User: The target is a Sigma-70 family RNA polymerase sigma factor from Hyphomicrobiales: MIDMSRSGDLQAEIVSLIPALRAFARTFHRNSVDAEDLVQETLTKALANLGQFDPGTRMKSWLFTIMRNTFCTKFRIAKREAPGSKKCVSGSGVELPSQE

The starting design is a 75-residue minibinder: MEDEEVLSLVDVIILIQMGGLSYSQKVKLEKAVKEYDRAVFEKVMSDEDFDESTAIELRKKFHEKVMEILKENKN

Folding the sequences together gives this model.
């Protein structure tokens, strides 16, 4: 269980990492609208799942893993609309319990 | 080279899916995608700050590799 003081600290740390998260989003999307959408979705997931953050790990690593998995999941969804295979990563990545 | 002209990952994934590439080009592009993804993720997970300068540097290397592969069939 996370106390309220720690929750505020974690949120402040997330906010401090937003510029880096934007830079990371541009490695997936050159279009700025799509990159900002990926940032927003990543932040929404991170804040919704803050209680799952492992204090023994770095917040940067956790956030960037969420973003990469978010992109991978969207790519898989797009491929399903076209007839095809599933190629999204499985294995060592962090996976959130839910997607929208 | 302008930032909006420098490819990112999704652009190349779409290119591979659209067809019209030789088998050799498709294999090389898929390998380039995997190597780019690994290089970006390793850089992101390092203790160094990840910023726009680092991101564009990695993207430019990826872009140049992709263009080299695409030239194999250019007429």
């Amino acid at each position: 269980m996370i106390d309220m003081s720690r929750s505020g600290d974690l949120q402040a740390e997330i906010v401090s990492l937003i510029p880096a998260l934007r830079a990371f989003a541009r490695t997936f999307h050159r279009n700025s609208v799509d990159a900002e959408d990926l940032v927003q979705e990543t932040l929404t997931k991170a804040l919704a799942n803050l209680g799952q953050f492992d204090p023994g790990t770095r917040m940067k690593s956790w956030l960037f893993t969420i973003m990469r998995n978010t992109f991978c999941t969207k790519f898989r969804i797009a491929k399903r609309e076209a007839p095809g295979s599933k190629k999204c990563v499985s294995g060592s990545g962090v996976e959130l319990p839910s997607q929208e | 080279m302008e930032d909006e002209e420098v490819l990112s990952l999704v652009d190349v994934i779409i290119l591979i899916q659209m067809g019209g590439l030789s088998y050799s080009q498709k294999v090389k592009l898929e390998k380039a995608v995997k190597e780019y993804d690994r290089a970006v993720f390793e850089k992101v997970m390092s203790d160094e700050d990840f910023d726009e300068s680092t991101a564009i540097e990695l993207r430019k290397k990826f872009h140049e590799k992709v263009m080299e592969i695409l030239k194999e069939n250019k007429n």

Where do they meet?

Advisor: On a mostly helical target surface, where F24, F28, F64 and F71 form a hydrophobic patch with A23 and T27, bordered by basic R26, R30, R58, K60 and R68. Every structure here is predicted, and every verdict on binding is computed from those structures rather than measured.

User: The first trial makes S8A and E30R in the binder. Loop residue S8 hydrogen-bonds to the backbone of target R26 and R30, while E30, in helix 2, has no lasting contact. Does predicted binding get worse or better?

Advisor: Better, most likely, so this becomes the baseline. A8 gives up the hydrogen bonds but still rests against target F28, H29 and R30, suggesting the hydroxyl is dispensable. Binder R30 finds no partner, and the contacts leave the gain unexplained.

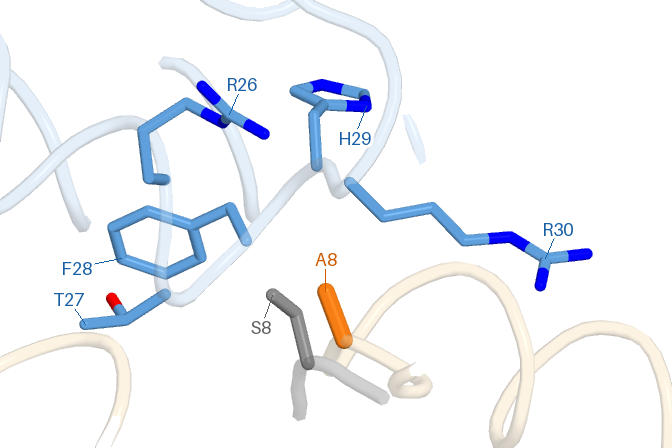
S8A beside target R26 to R30, with the old side chain gray, the new one orange and target residues blue. Each close-up shows one of several predicted models, with close polar atoms joined by dashes; the text goes by what most predictions agree on, which may be fewer bonds.

User: Next come Q17R, R30K and D51T. Q17 in helix 1 grazes target F75, loop residue D51 grazes target A23, and binder R30 has no partner. Would you expect these to loosen the hold?

Advisor: No, the predicted hold tightens, and all three join the baseline. R17 hydrogen-bonds to the backbone of target F75 and R76, while the other two gain no contacts. Still, no single replacement can be credited.

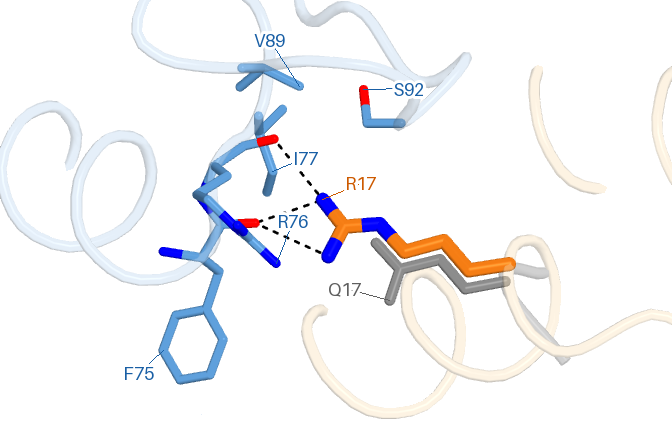
Q17R near target F75, R76 and I77.

User: Loop residue E5 brushes target R30, and F41 in helix 2 brushes target F64. Is E5N with F41W favourable or unfavourable?

Advisor: Neither; it looks neutral in the prediction, so the baseline stays. N5 remains peripheral, while the larger W41 ring covers target F24, F64, T65 and R68. That extra contact brings no net gain in this pairing.

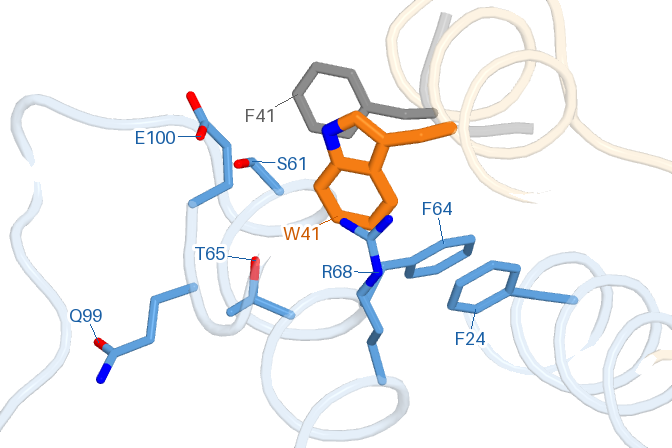
F41W among target F24, F64, T65 and R68.

User: In helix 1, L9 lies against target F28 and F71, and I13 against target F71 and I77. F41 skims target F64. True or false: L9N, I13F and F41V together would outperform the baseline.

Advisor: False, they are predicted to underperform. The binder shifts, F13 moves to target F75 and R76, and V41 meets target F64. N9 keeps leucine's partners, but a polar amide probably suits those rings less well.

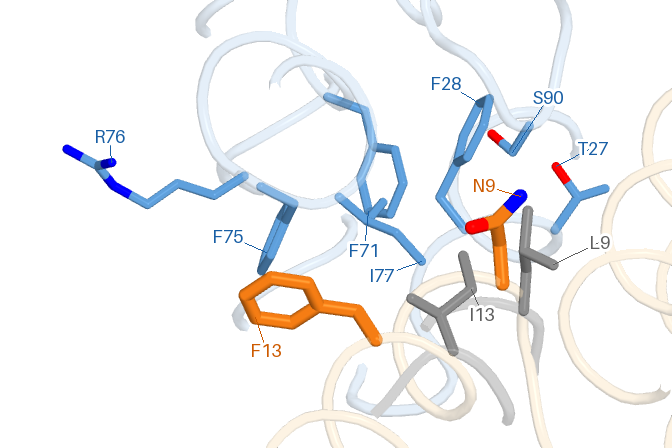
L9N and I13F near target F28, F71, F75 and R76.

User: D3 forms a salt bridge with target R26, and E4's backbone bonds to target R30. D37, in helix 2, bridges to target R68 and touches target L96. Do D3W, E4Q and D37H weaken or strengthen the association?

Advisor: They weaken it greatly in the model. Q4 keeps the backbone bond, but W3 merely leans on target R26, and H37 on target F28 and R68. Losing charge pairs along a basic rim is the likely cost.

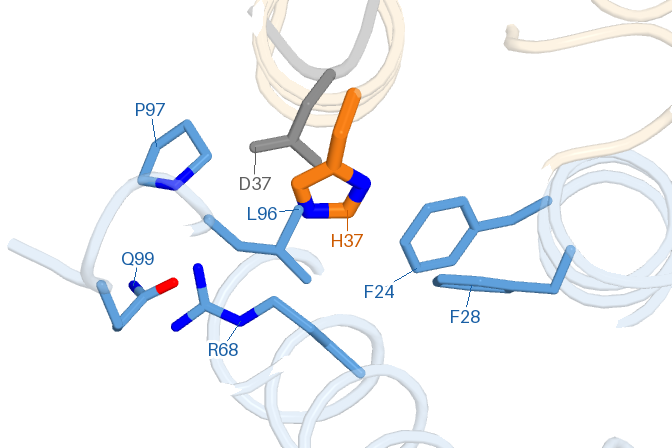
D37H beside target F28, R68 and L96.

User: V10 in helix 1 bonds backbone to backbone with target F28 and nestles against target H29, F71 and F75. V40 in helix 2 touches target T27 and F64. Is binding worse or better with V10I and V40L?

Advisor: Most likely neither, as modelled, and the baseline stands. I10 keeps the same partners, and L40 sits against target F24 and T27. Both places seem to accept a slightly larger aliphatic group.

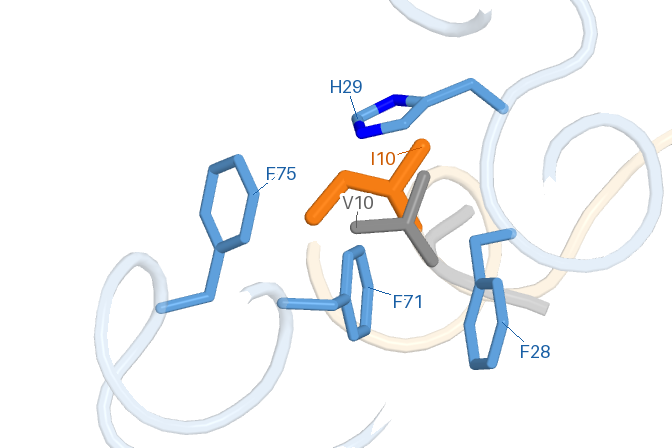
V10I with target F28, H29, F71 and F75.

User: L9 contacts target F28 and F71, R17 bonds to the target backbone, and loop residue F50 covers target A23, F24 and T27. Would you expect L9Y, R17L and F50Y to loosen the hold?

Advisor: Yes, it is predicted to loosen sharply. Y9 keeps its contacts, L17 disengages, and both Y50 and binder R59 lose their packing against target T27. Added hydroxyls may fit poorly on this largely nonpolar surface.

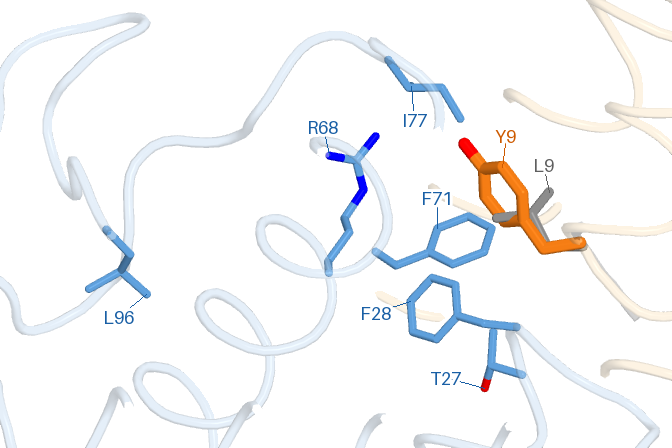
L9Y near target T27, F28 and F71.

User: Y36 in helix 2 rests on target T27 and hydrogen-bonds to its backbone, while loop residue E48 just reaches target K60. State whether Y36K with E48L is favourable or unfavourable.

Advisor: Strongly unfavourable in the prediction, which finds no reliable placement for the binder. New contacts can't be read, but losing the tyrosine and making the binder more positive beside a basic site could both hurt.

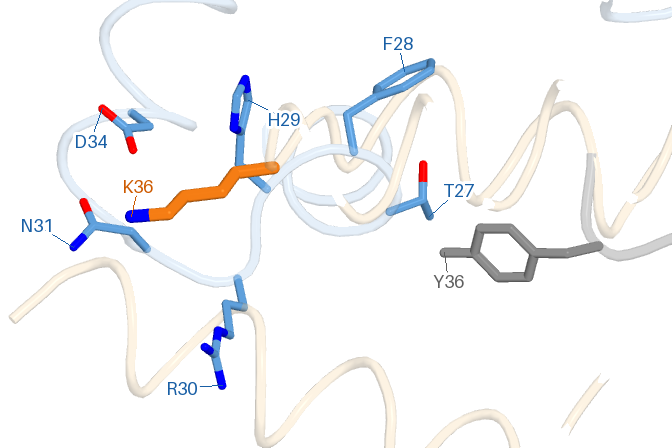
Y36K, with the variant laid onto the earlier design's pose, near target T27, F28 and R30.

User: K34 in helix 2 has no stable contact. R59 in helix 3 bonds to the backbone of target R26, despite their like charges, and lies along target T27 and R30. True or false: K34R with R59E would beat the baseline.

Advisor: False, it is expected to fall far behind. R34 stays unengaged. E59 touches target R26 without the hydrogen bond, and binder Y36 and F50 lose interactions with target T27. Glutamate looks complementary, but it cannot donate to a backbone carbonyl, which probably matters more here.

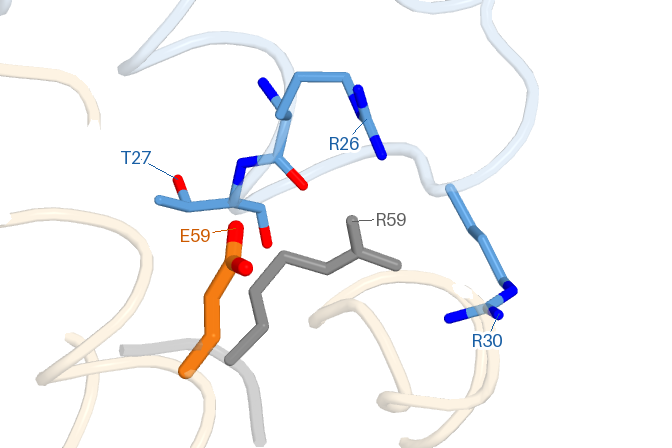
R59E beside target R26, T27 and R30.

User: With L9 against target F28 and F71, and F41 grazing target F64, does L9W plus F41H weaken or strengthen the association?

Advisor: It does neither in the model, so the baseline stays. W9 retains its partners and adds target I77, while H41 loses touch. Position 9 apparently has room for a big hydrophobic ring.

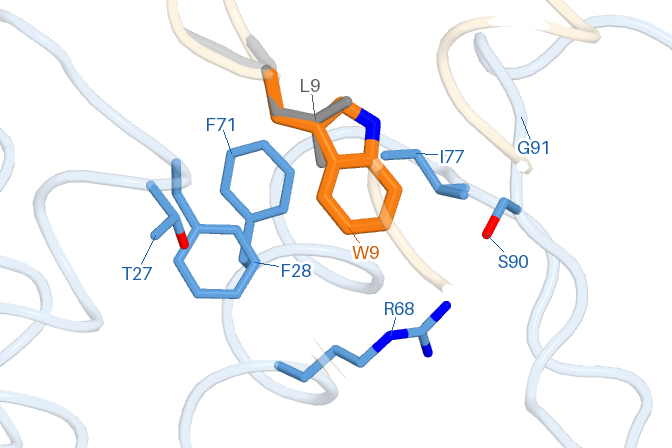
L9W among target F28, F71 and I77.

User: R17 bonds to the backbone of target F75 and R76, and F50 sits on target A23, F24 and T27. Does binding get worse or better with R17K and F50Q?

Advisor: Much worse, the prediction says. Neither new residue holds a contact, and the binder shifts. Replacing the phenyl ring with a polar amide plausibly removes a hydrophobic anchor.

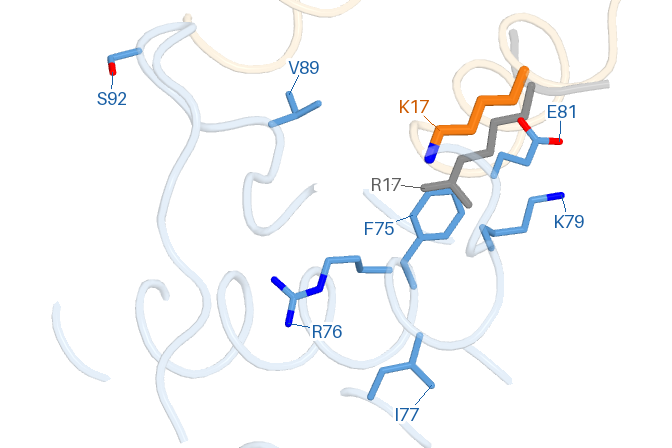
R17K near target F75, R76 and I77.

User: Would you expect R17I, D37E and E48A to loosen the hold? R17 has those backbone bonds, D37 pairs with target R68, and E48 skims target K60.

Advisor: Yes, the modelled hold loosens. I17 disengages, A48's backbone bonds to target K60, and E37 trades the salt bridge for a hydrogen bond to target S90. Length may therefore matter at position 37 as well as charge.

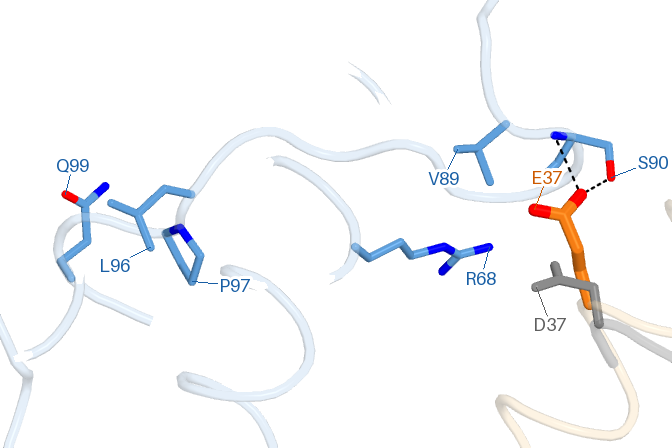
D37E with target R68, S90 and L96.

User: D37 pairs with target R68, F50 covers target A23, F24 and T27, and R59 bonds to target R26. Is combining D37Y, F50W and R59H favourable or unfavourable?

Advisor: Highly unfavourable, as computed, with no dependable arrangement of the complex. Disturbing a salt bridge, a hydrophobic contact and a hydrogen bond together may be too much, but their effects can't be separated.

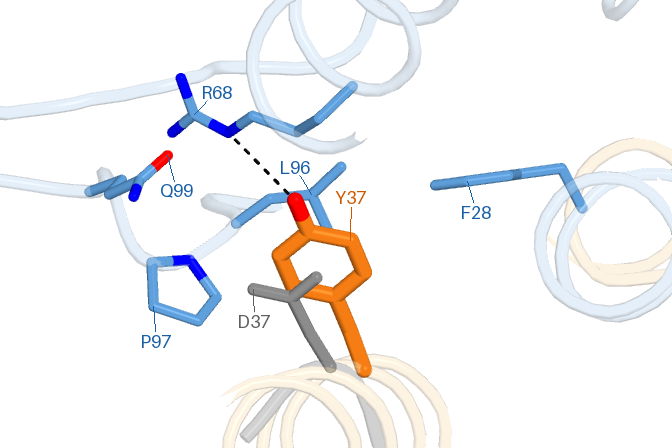
D37Y near target F28, R68 and L96.

User: R17 reaches the backbone of target F75 and R76, and F41 brushes target F64. True or false: R17G with F41T would outperform the baseline.

Advisor: False, they are predicted to tie, and the baseline stands. G17 only grazes target S92, while T41 rests on target F64. Arginine's hydrogen bonds appear dispensable, unless T41 makes up for them.

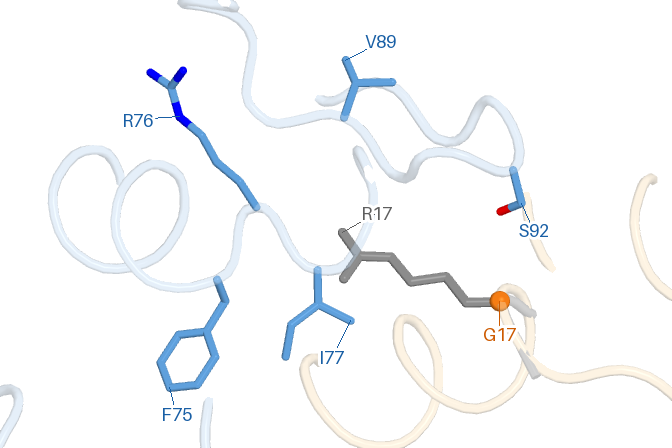
R17G near target F75, R76 and S92.

User: A8 tucks against target F28, H29 and R30, and D37 has its bridge to target R68. Does A8R with D37L weaken or strengthen the association?

Advisor: It weakens the predicted association greatly. R8 bonds to the backbone of target R26, and L37 touches target F28 and R68 without pairing charges. The binder shifts, losing Y36's bond to target T27 and D47's bridge to target R58. Both added bulk and the lost acid could contribute.

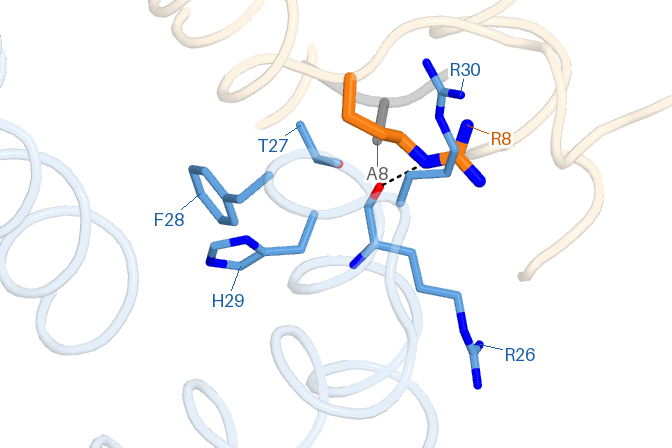
A8R beside target R26, T27, H29 and R30.

User: Binder K30 has no partner, D37 pairs with target R68, and F50 lies on target A23, F24 and T27. Is binding worse or better with K30Y, D37P and F50L?

Advisor: Far worse, as modelled. The binder shifts, Y30 stays unengaged, P37 skims target F24 and T27, and L50 keeps only target A23. Proline removes the charge and may distort helix 2, while leucine probably covers too little surface.

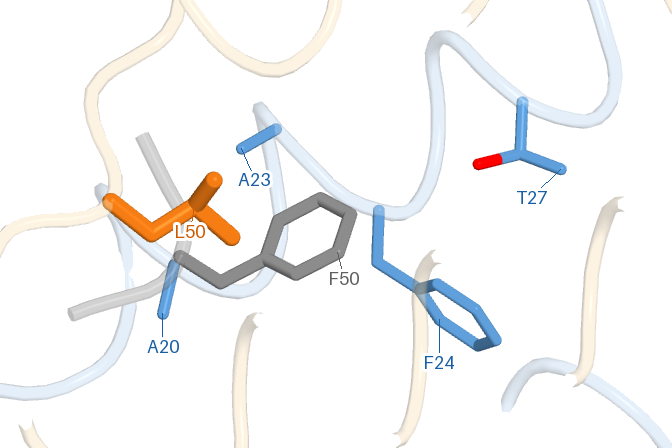
F50L near target A23, F24 and T27.

User: F41 grazes target F64. V44, a helical turn along, touches target F24 and F64, and its backbone bonds to target K60. Would you expect F41W with V44A to loosen the hold?

Advisor: No, the predicted hold tightens, and both enter the baseline. W41 spans target F24, F64, T65 and R68. A44 keeps its aromatic neighbours but loses the backbone bond, and binder M45 gains target F64. Since F41W with E5N is neutral, alanine may give the tryptophan room to settle, though V44A is untested alone.

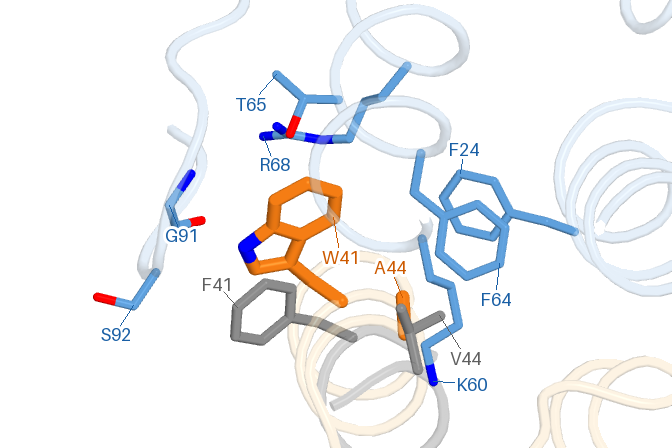
F41W and V44A among target F24, K60, F64, T65 and R68.

User: W41 now covers that patch, and E48's backbone bonds to target K60. Is W41Q with E48Y favourable or unfavourable?

Advisor: Unfavourable in the prediction. Y48 keeps the backbone bond, but Q41 disengages, and binder A44 and M45 lose packing too. The ring probably supports this whole hydrophobic cluster.

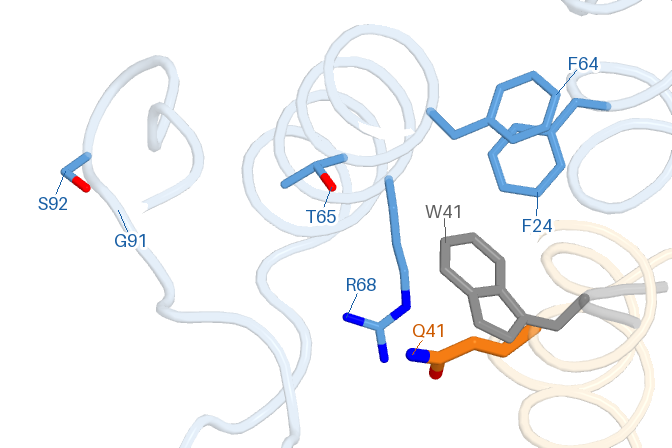
W41Q near target F24, F64, T65 and R68.

User: L9 touches target F28 and F71 and bonds backbone to backbone with target T27. D11 in helix 1 bridges to target R30, and R59 bonds to target R26. True or false: L9F, D11Y and R59Y would beat the baseline.

Advisor: False, they are predicted to do far worse. F9 keeps its packing without the backbone bond, Y11 disengages, and Y59 touches only target R30. The binder shifts, and D3 loses its bridge to target R26. Rings seem poor substitutes for these polar links.

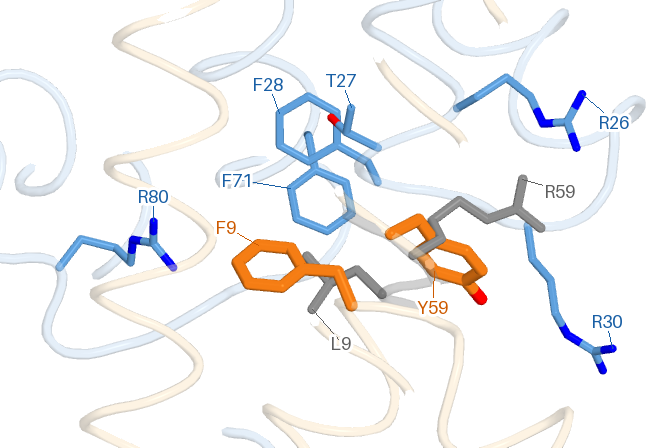
L9F and R59Y near target R26, T27, F28, R30 and F71.

User: Which design is best overall, and what does this target want?

Advisor: The one carrying S8A, Q17R, E30K, F41W, V44A and D51T, predicted to bind far better than the start, with a confidently modelled interface: MEDEEVLALVDVIILIRMGGLSYSQKVKLKKAVKEYDRAVWEKAMSDEDFTESTAIELRKKFHEKVMEILKENKN

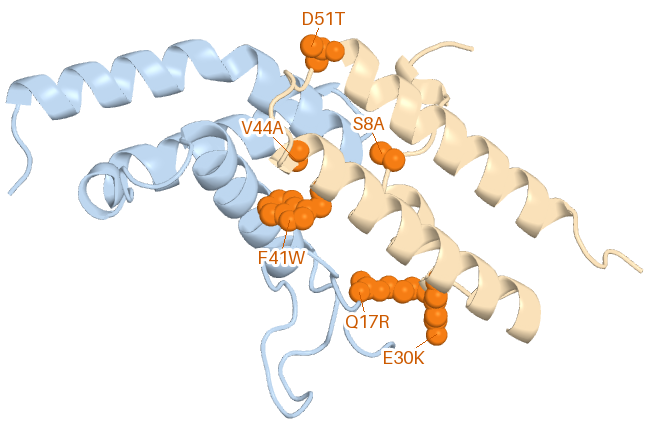
The final complex, with the target pale blue, the binder pale orange and side chains that differ from the start as orange spheres.

The predictions favour a hydrophobic centre: binder L9, V10 and I13 around target F71, and V40, W41, A44 and F50 around target F24. Positions 9, 10 and 40 tolerate some extra nonpolar bulk, while alanine suits 8 and 44. Around the centre, they favour binder D3, D11, D37 and D47 facing target arginines, with Y36 and R59 donating hydrogen bonds to the backbone of target T27 and R26. Binder R17 looks less essential.

They argue against polar amides at 9 or 50 and against removing the salt-bridging aspartates. Every variant replacing Y36, D37, F50 or R59 is predicted to do worse, although other replacements always accompany those changes, so each position's share remains an inference.